A site built mostly from loops poses a mixed chemical problem. Nonpolar side chains lie beside hydroxyls and exposed backbone groups, and a binder must cover the former without depriving the latter of hydrogen-bond partners. The site considered here, on a bacterial DUF3347 domain-containing protein, presented such a surface to an 82-residue minibinder. Every structure and effect described was computed rather than measured.

Target sequence: MKKIFFMIALITAIFTQSGFAQQKNDQPAALLLSYYSIKDALIADNAKLAAVKAAEFVKTLNGGDYKTIDAAQQKTLTENAGKIAASNELKSQRDYFAVLSTHIIALAKTSRLSAEPVYELYCPMKKSSWLSNKQAIRNPYFGSSMLTCGKVSETIK

Starting binder sequence: GEEEESEEDEEEELREELEDDLYIIGELERSMRRKSARLRELAKLGEDGAEEAAKIRKQLRDHREFYKEYKADVAELRRRLQ

The predicted pose of the binder on its target:
Amino acid sequence: MKKIFFMIALITAIFTQSGFAQQKNDQPAALLLSYYSIKDALIADNAKLAAVKAAEFVKTLNGGDYKTIDAAQQKTLTENAGKIAASNELKSQRDYFAVLSTHIIALAKTSRLSAEPVYELYCPMKKSSWLSNKQAIRNPYFGSSMLTCGKVSETIK
Amino acid sequence: GEEEESEEDEEEELREELEDDLYIIGELERSMRRKSARLRELAKLGEDGAEEAAKIRKQLRDHREFYKEYKADVAELRRRLQ
Repeated sequence: MKKIFFMIALITAIFTQSGFAQQKNDQPAALLLSYYSIKDALIADNAKLAAVKAAEFVKTLNGGDYKTIDAAQQKTLTENAGKIAASNELKSQRDYFAVLSTHIIALAKTSRLSAEPVYELYCPMKKSSWLSNKQAIRNPYFGSSMLTCGKVSETIK
Repeated sequence: GEEEESEEDEEEELREELEDDLYIIGELERSMRRKSARLRELAKLGEDGAEEAAKIRKQLRDHREFYKEYKADVAELRRRLQ
């Protein structure tokens, strides 16, 4: 039983490694997952992690050939994620995350970023939106201070 | 005409802002209740709860300031809608 589980885990790791090698086409699913990593770091009130994940987002964006992302969109995504990566303060990071989220949401509405539905959520207190793979309200603008503040404003299929 | 339509649009925007403010006030009230209850539990832990308690006290101070601001906004919005 343990040897069988080890062999299954090894096969899974090889498959996921091969999957990463296929991320050079017009399918921005990796970009969306990278955006969620920034969101989750801000939910956790973790400025250092948010900066690291934002730098990874920029690398993911620059490493792909995204036909659904024009040059102006790529510039704006890069600039705002880069500003998150360059900051060590949650307030500044959350302000730039609001702008980044506006552009990711616009992209999600004009392109299919995921096979699964994604949710646009709105925080009236921040007057800003974010995108999530879950309907549950976990607010990246306030984190532990106001974790459940917000509402689902749209389901994007 | 256009002036009447613009005034109706402005009133609807004020009513939407009022609804958002009332929602925020409700969320702040619920959050302050939960955080106050958590502070009471953390007091039982002494030094083991001190770091979290300090974080929550700061959050409560911020919540009280937001609450005051949103209550004032609601009062003003209600005056403008009468």

The target offered two neighboring stretches. One held loop residues P124 and M125, flanked by strand residues Y122 and K127, and the other was a loop running from F142 to G150. From helix 1 of the starting binder, D20, Y23 and I24 lay against target P124, while L28 met M146. From helix 2, Q59 and H63 hydrogen-bonded to target S144 and S145, respectively, and F66 and Y70 rested on M125. Each variant was built on, and compared with, the best design so far, called the template.

## Variant 1: positions 24 and 34

I24L/R34W pushed predicted binding sharply downward. In the template, I24 sat against target P124 and M125, whereas R34 only grazed T148. The variant could not be placed reliably on the target. Leucine branches farther from the backbone than isoleucine and may have fitted poorly, but the bulky tryptophan could also have been responsible.

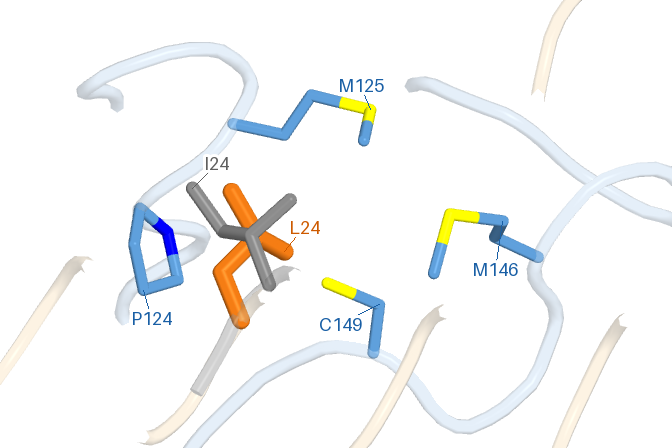
I24L near target P124, M125, M146 and C149, with the old side chain in gray, the new one in orange and target residues in blue. Each close-up shows one of several predicted models, with close polar atoms joined by dashes; some don't hold up in repeat predictions, and the text doesn't count them.

## Variant 2: positions 24 and 63

I24A/H63N gave a predicted gain in affinity and became the template. A24 touched only target M125. N63 gave up histidine's packing on S145 and M146, but kept the hydrogen bond to the S145 backbone and added one to its hydroxyl, a pairing suited to a small amide.

Elsewhere, binder D20 traded a salt bridge with target K151 for a hydrogen bond to Y122, D21 paired with K127, and L28 reached M125, while S31 and K35 each lost a bond to the target backbone. The smaller side chains may have let the helices settle differently, although neither mutation could be credited alone.

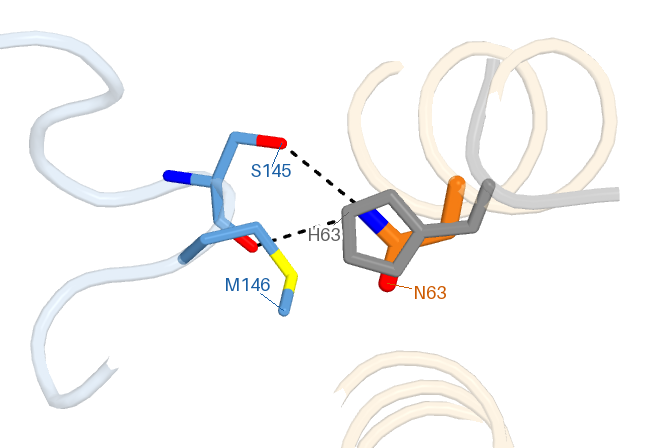
H63N beside target S145 and M146.

## Variant 3: positions 23 and 59

Y23Q/Q59R underperformed the template in predicted binding. Q23 still lay on target P124 but lacked tyrosine's hydrogen bond to the G150 backbone, and binder D20 slipped off P124. R59 reproduced glutamine's contacts with S144 and S145. The visible losses thus pointed toward position 23, without clearing the arginine.

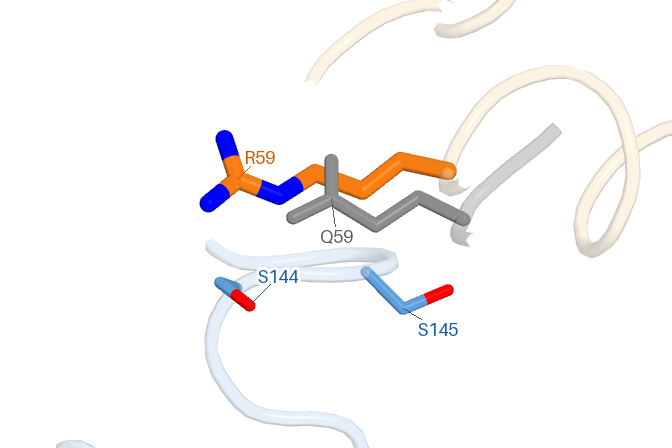
Q59R beside target S144 and S145.

## Variant 4: positions 20, 27 and 63

With D20W/E27L/N63Y, predicted binding fell steeply. No dependable complex emerged. In the template, D20 hydrogen-bonded to target Y122, E27 lay against C149, and N63 bonded to S145. Large rings replacing two short polar side chains plausibly caused crowding and disrupted those bonds.

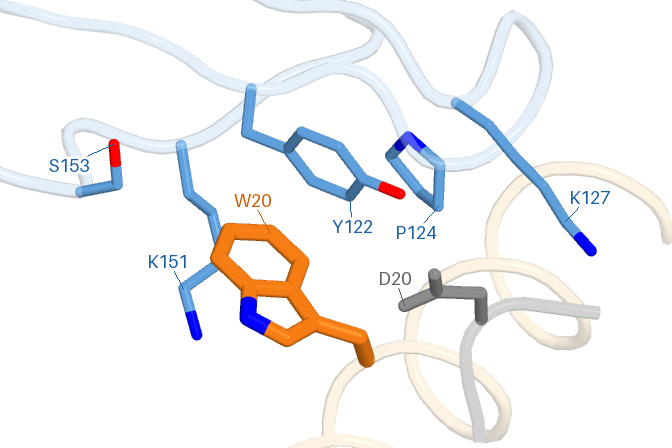
D20W near target Y122, P124, K127 and K151.

## Variant 5: positions 17, 20, 34 and 59

For E17Q/D20Y/R34Q/Q59Y, the modelled association was strongly disfavored relative to the template. The binder's position became uncertain. E17 and D20 had lain against target K127 and Y122, respectively, so the variant removed two negative charges near a lysine. It also put a ring where Q59 had bonded to S144. Either change might have been costly.

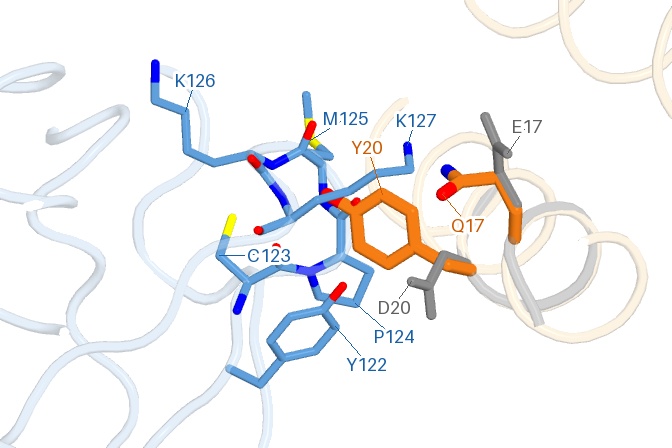
D20Y and E17Q, laid onto the template's pose, near target Y122, P124 and K127.

## Variant 6: position 63

The computed effect of N63L was highly unfavorable for binding. Leucine packed against target M146 but could form neither of asparagine's hydrogen bonds to S145. Binder S31 picked up a bond to the S145 backbone, and K35 shifted its bond from S145 to S144. Because the two side chains are similar in size, this single mutation suggested that polarity mattered at position 63 more than added nonpolar contact.

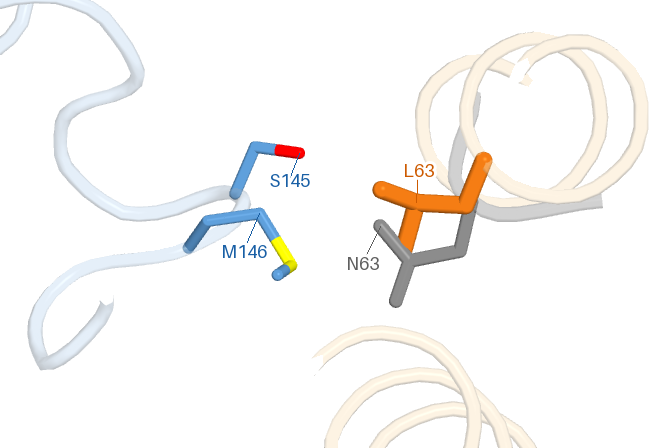
N63L beside target S145 and M146.

## Variant 7: positions 20, 23 and 63

D20Q/Y23K/N63E drove predicted binding far down. No trustworthy pose was found. All three replacements were polar, but they altered the length and charge of side chains that had bonded to target Y122, G150 and S145. Polarity alone was apparently insufficient. Glutamate, for instance, cannot donate a hydrogen bond as asparagine can.

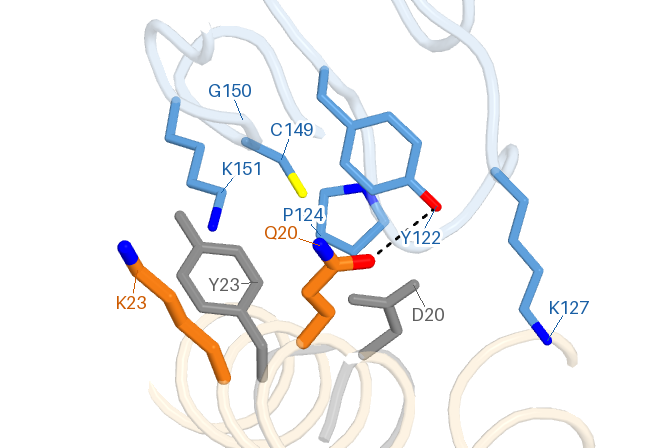
D20Q and Y23K near target Y122, P124, G150 and K151.

## Variant 8: positions 27, 35 and 66

E27P/K35L/F66M amounted to a large predicted loss of affinity. The variant had no well-defined binding mode. Proline at 27, formerly in contact with target C149, could have distorted helix 1. Leucine could not supply K35's bond to the S145 backbone, and a flexible methionine replaced the ring lying on M125 and F142. These liabilities could not be separated.

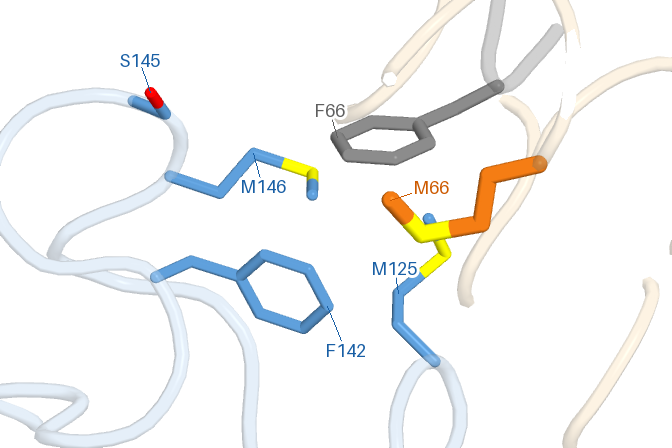
F66M near target M125, F142, S145 and M146.

## Variant 9: position 59

Q59N outperformed the template in predicted binding and replaced it. Asparagine kept the hydrogen bond to target S144 and the packing on S145, losing only the packing on S144. The contacts did not explain the gain. One possibility is that the shorter amide, with fewer rotatable bonds, was more easily held in bonding position.

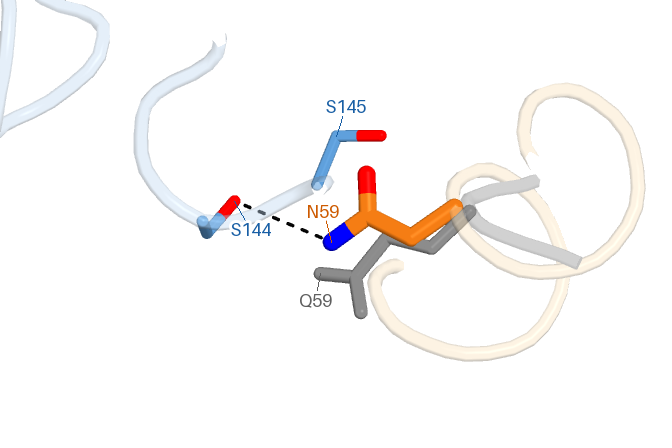
Q59N beside target S144 and S145.

## Variant 10: positions 20, 55, 63 and 70

Predicted binding dropped heavily with D20L/K55Y/N63Q/Y70S. The complex was too uncertain to inspect. K55 had no persistent target contact in the template, but the other three positions did. Leucine could not bond to target Y122, glutamine lengthened the amide facing S145, and serine removed the ring covering M125. Several supports were probably weakened together.

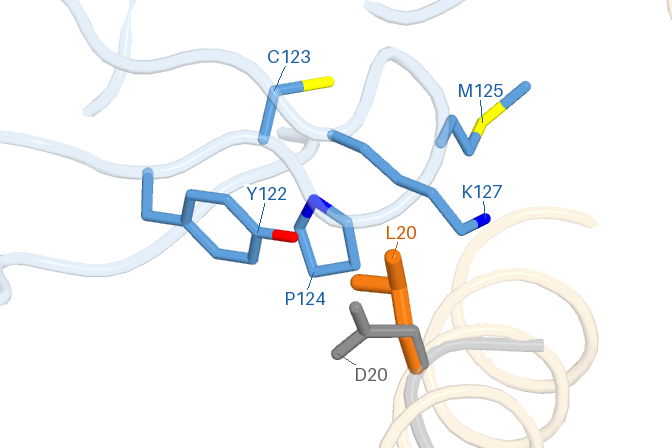
D20L, laid onto the template's pose, near target Y122, P124, M125 and K127.

## Variant 11: positions 21, 34, 59 and 70

In the binder carrying D21Q/R34T/N59Y/Y70M, computed association was much less favored than in the template. No credible arrangement was obtained. The mutations removed the charge that D21 had paired with target K127, the small amide at S144, and the aromatic ring on M125. Tyrosine at 59 had now appeared in two poor variants, though never alone.

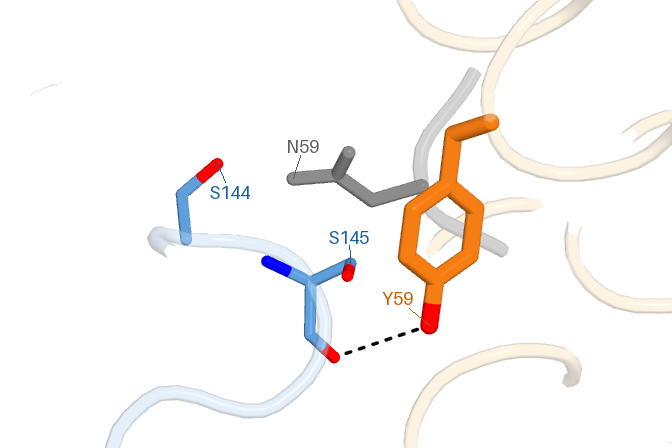
N59Y beside target S144 and S145.

## Variant 12: positions 23 and 27

The predicted effect of Y23F/E27Y on binding was unfavorable. F23 stayed on target P124 but, lacking a hydroxyl, lost the bond to the G150 backbone. Y27 extended glutamate's contact with C149 to M146 and T148, hydrogen-bonding to both the backbone and side chain of T148. Binder S31 lost contact with M146. As in variant 3, losing the G150 bond accompanied a decline, and here it may have outweighed the new contacts.

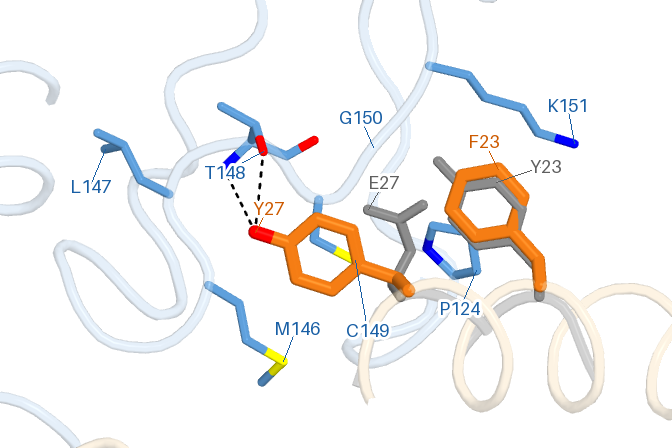
E27Y and Y23F near target P124, M146, T148, C149 and G150.

## Variant 13: position 7

E7P left predicted binding essentially where it was, and the template was retained. Neither side chain made lasting contact with the target. Proline usually disrupts helices, but near the binder's N-terminus and away from the interface, any distortion apparently mattered little.

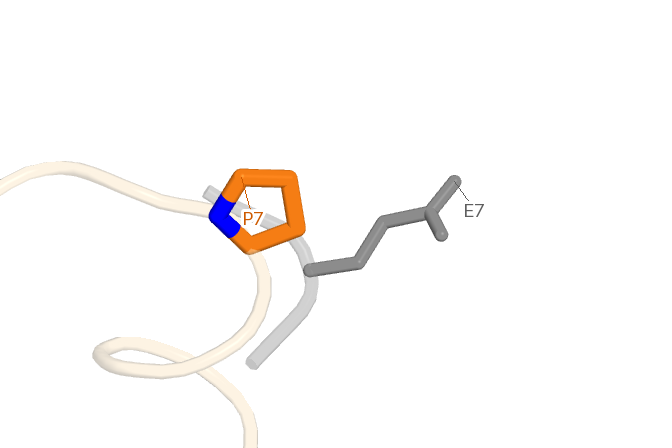
E7P, with no target residue close enough to be drawn.

## Variant 14: positions 20, 28 and 34

D20L/L28F/R34Q registered as a severe loss of predicted affinity. Its placement on the target was unresolved. D20 again gave way to a residue unable to bond to target Y122, and phenylalanine may have crowded the spot where L28 met M125 and M146. R34 had been only marginally involved. Every replacement of D20 had fared badly, but always alongside other mutations.

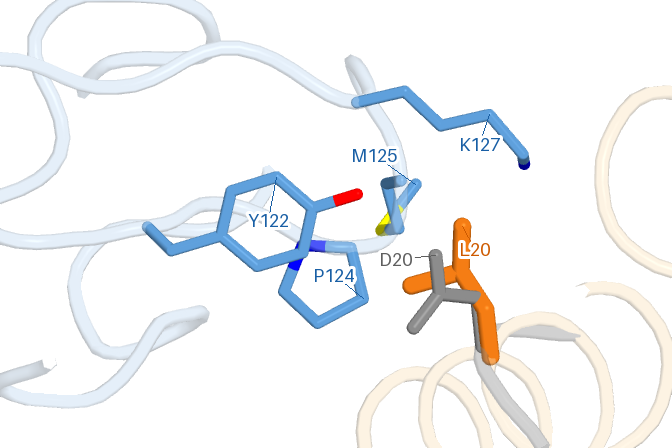
D20L, laid onto the template's pose, near target Y122, P124, M125 and K127.

## Variant 15: position 70

Y70L fell far short of the template in predicted binding. Tyrosine had both covered target M125 and hydrogen-bonded to its backbone, and with leucine no reliable pose remained. Hydrophobicity alone was therefore not enough. Aromatic rings pack well against methionine sulfur, but this mutation removed ring and hydroxyl together and could not distinguish their roles.

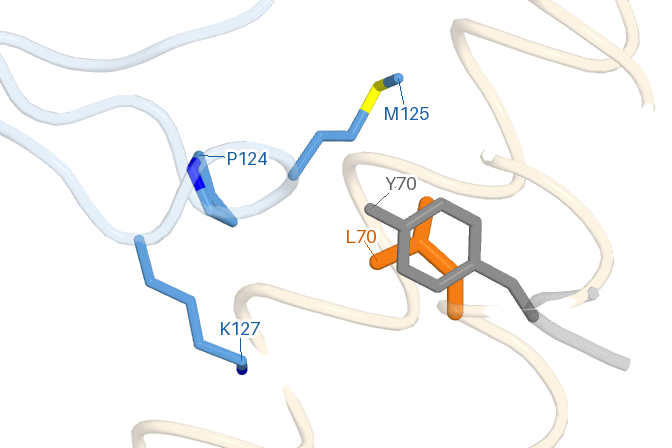
Y70L near target P124, M125 and K127.

## Variant 16: positions 17, 23, 35 and 59

Under E17Q/Y23A/K35A/N59K, predicted binding declined drastically. The variant found no convincing position. The alanines removed side chains that had bonded to the target backbone at G150 and S145, while a long cation replaced the amide at S144 and E17 lost its charge beside K127. The cumulative loss of polar partners was a likely cause.

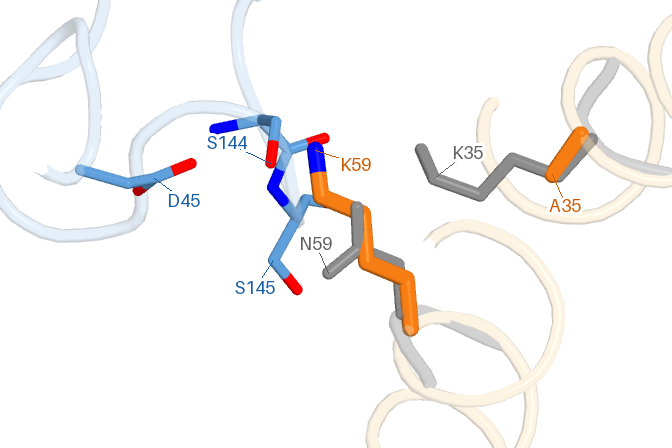
N59K and K35A, laid onto the template's pose, near target D45, S144 and S145.

## Variant 17: positions 17, 24 and 66

For E17N/A24V/F66W, the modelled association was favored over that of the template, and this variant took its place. V24 regained contact with target P124 while keeping M125. W66 retained phenylalanine's contacts with M125 and F142 and also reached S145 and M146. N17 lost glutamate's contact with K127.

Binder D20 moved from target Y122 back to K151, and D21 lost its salt bridge with K127, while E27 and K35 gained hydrogen bonds to T148 and the S144 backbone, respectively. Fuller packing around M125 plausibly drove the gain, although no mutation was isolated.

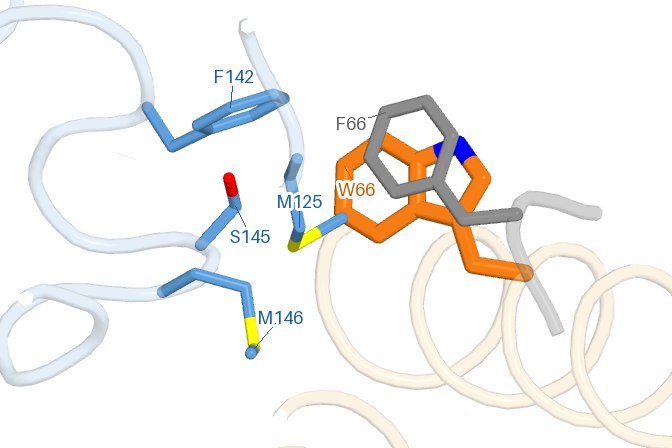
F66W beside target M125, F142, S145 and M146.

## Variant 18: positions 9, 27, 32 and 70

D9E/E27Y/M32I/Y70F was computed to be favorable for binding and became the template. Positions 9 and 32 had no sustained target contact before or after. Y27 lay across target M146, T148 and C149, bonding to the T148 hydroxyl and the backbone of L147 and T148. F70 preserved the packing on M125. Binder N17 gained a bond to K127 and D20 returned from K151 to Y122, while K35 lost its S144 bond and its packing on S145.

Unlike variant 12, this variant combined Y27 with an intact Y23, consistent with the earlier decline arising at position 23, though the templates also differed. The tolerance of F70, set against Y70L, suggested that the ring mattered more than its hydroxyl.

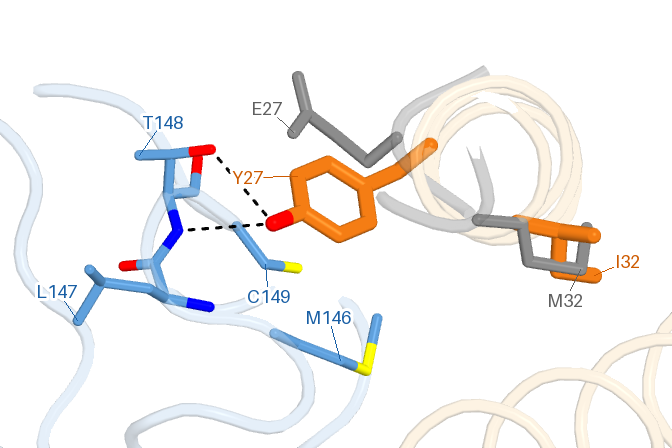
E27Y and M32I near target M146, L147, T148 and C149.

## The resulting design

Variant 18 was the best design overall, with a confidently modelled interface and predicted binding far better than that of the starting binder. It carried D9E/E17N/I24V/E27Y/M32I/Q59N/H63N/F66W/Y70F.

Final binder sequence: GEEEESEEEEEEELRENLEDDLYVIGYLERSIRRKSARLRELAKLGEDGAEEAAKIRKNLRDNREWYKEFKADVAELRRRLQ

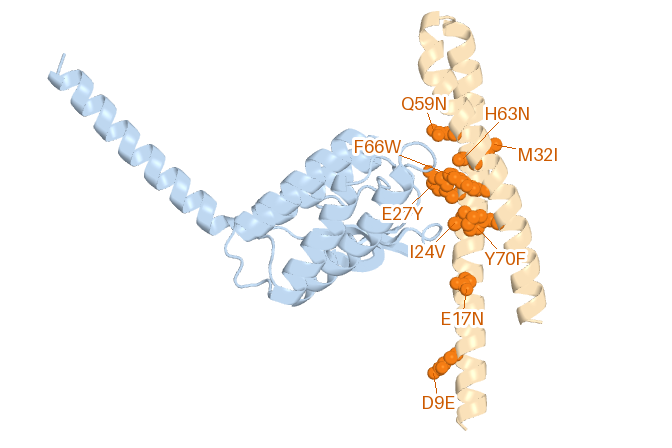
The final complex, with the target in pale blue, the binder in pale orange and side chains that differ from the start as orange spheres.

## What the target asked of a binder

The predictions favored nonpolar cover for target P124, M125 and M146, supplied by a compact valine at binder position 24, leucine at 28, tryptophan at 66 and an aromatic ring at 70. They favored tyrosines at 23 and 27, whose rings packed on the loops while their hydroxyls reached the backbone at G150 and at L147 and T148. Opposite target S144 and S145 they favored short amides, N59 and N63, supported by K35. Near target Y122 and K127, the best design kept D20 and placed asparagine at 17.

The clearest things to avoid, each tested singly, were leucine at 63 and leucine at 70. Replacing D20 or Y23, or putting long or bulky residues at 59 or 63, was also disfavored, though only in combinations. Overall, the predictions favored rings and compact hydrophobes over the methionines, with short polar side chains facing the serines.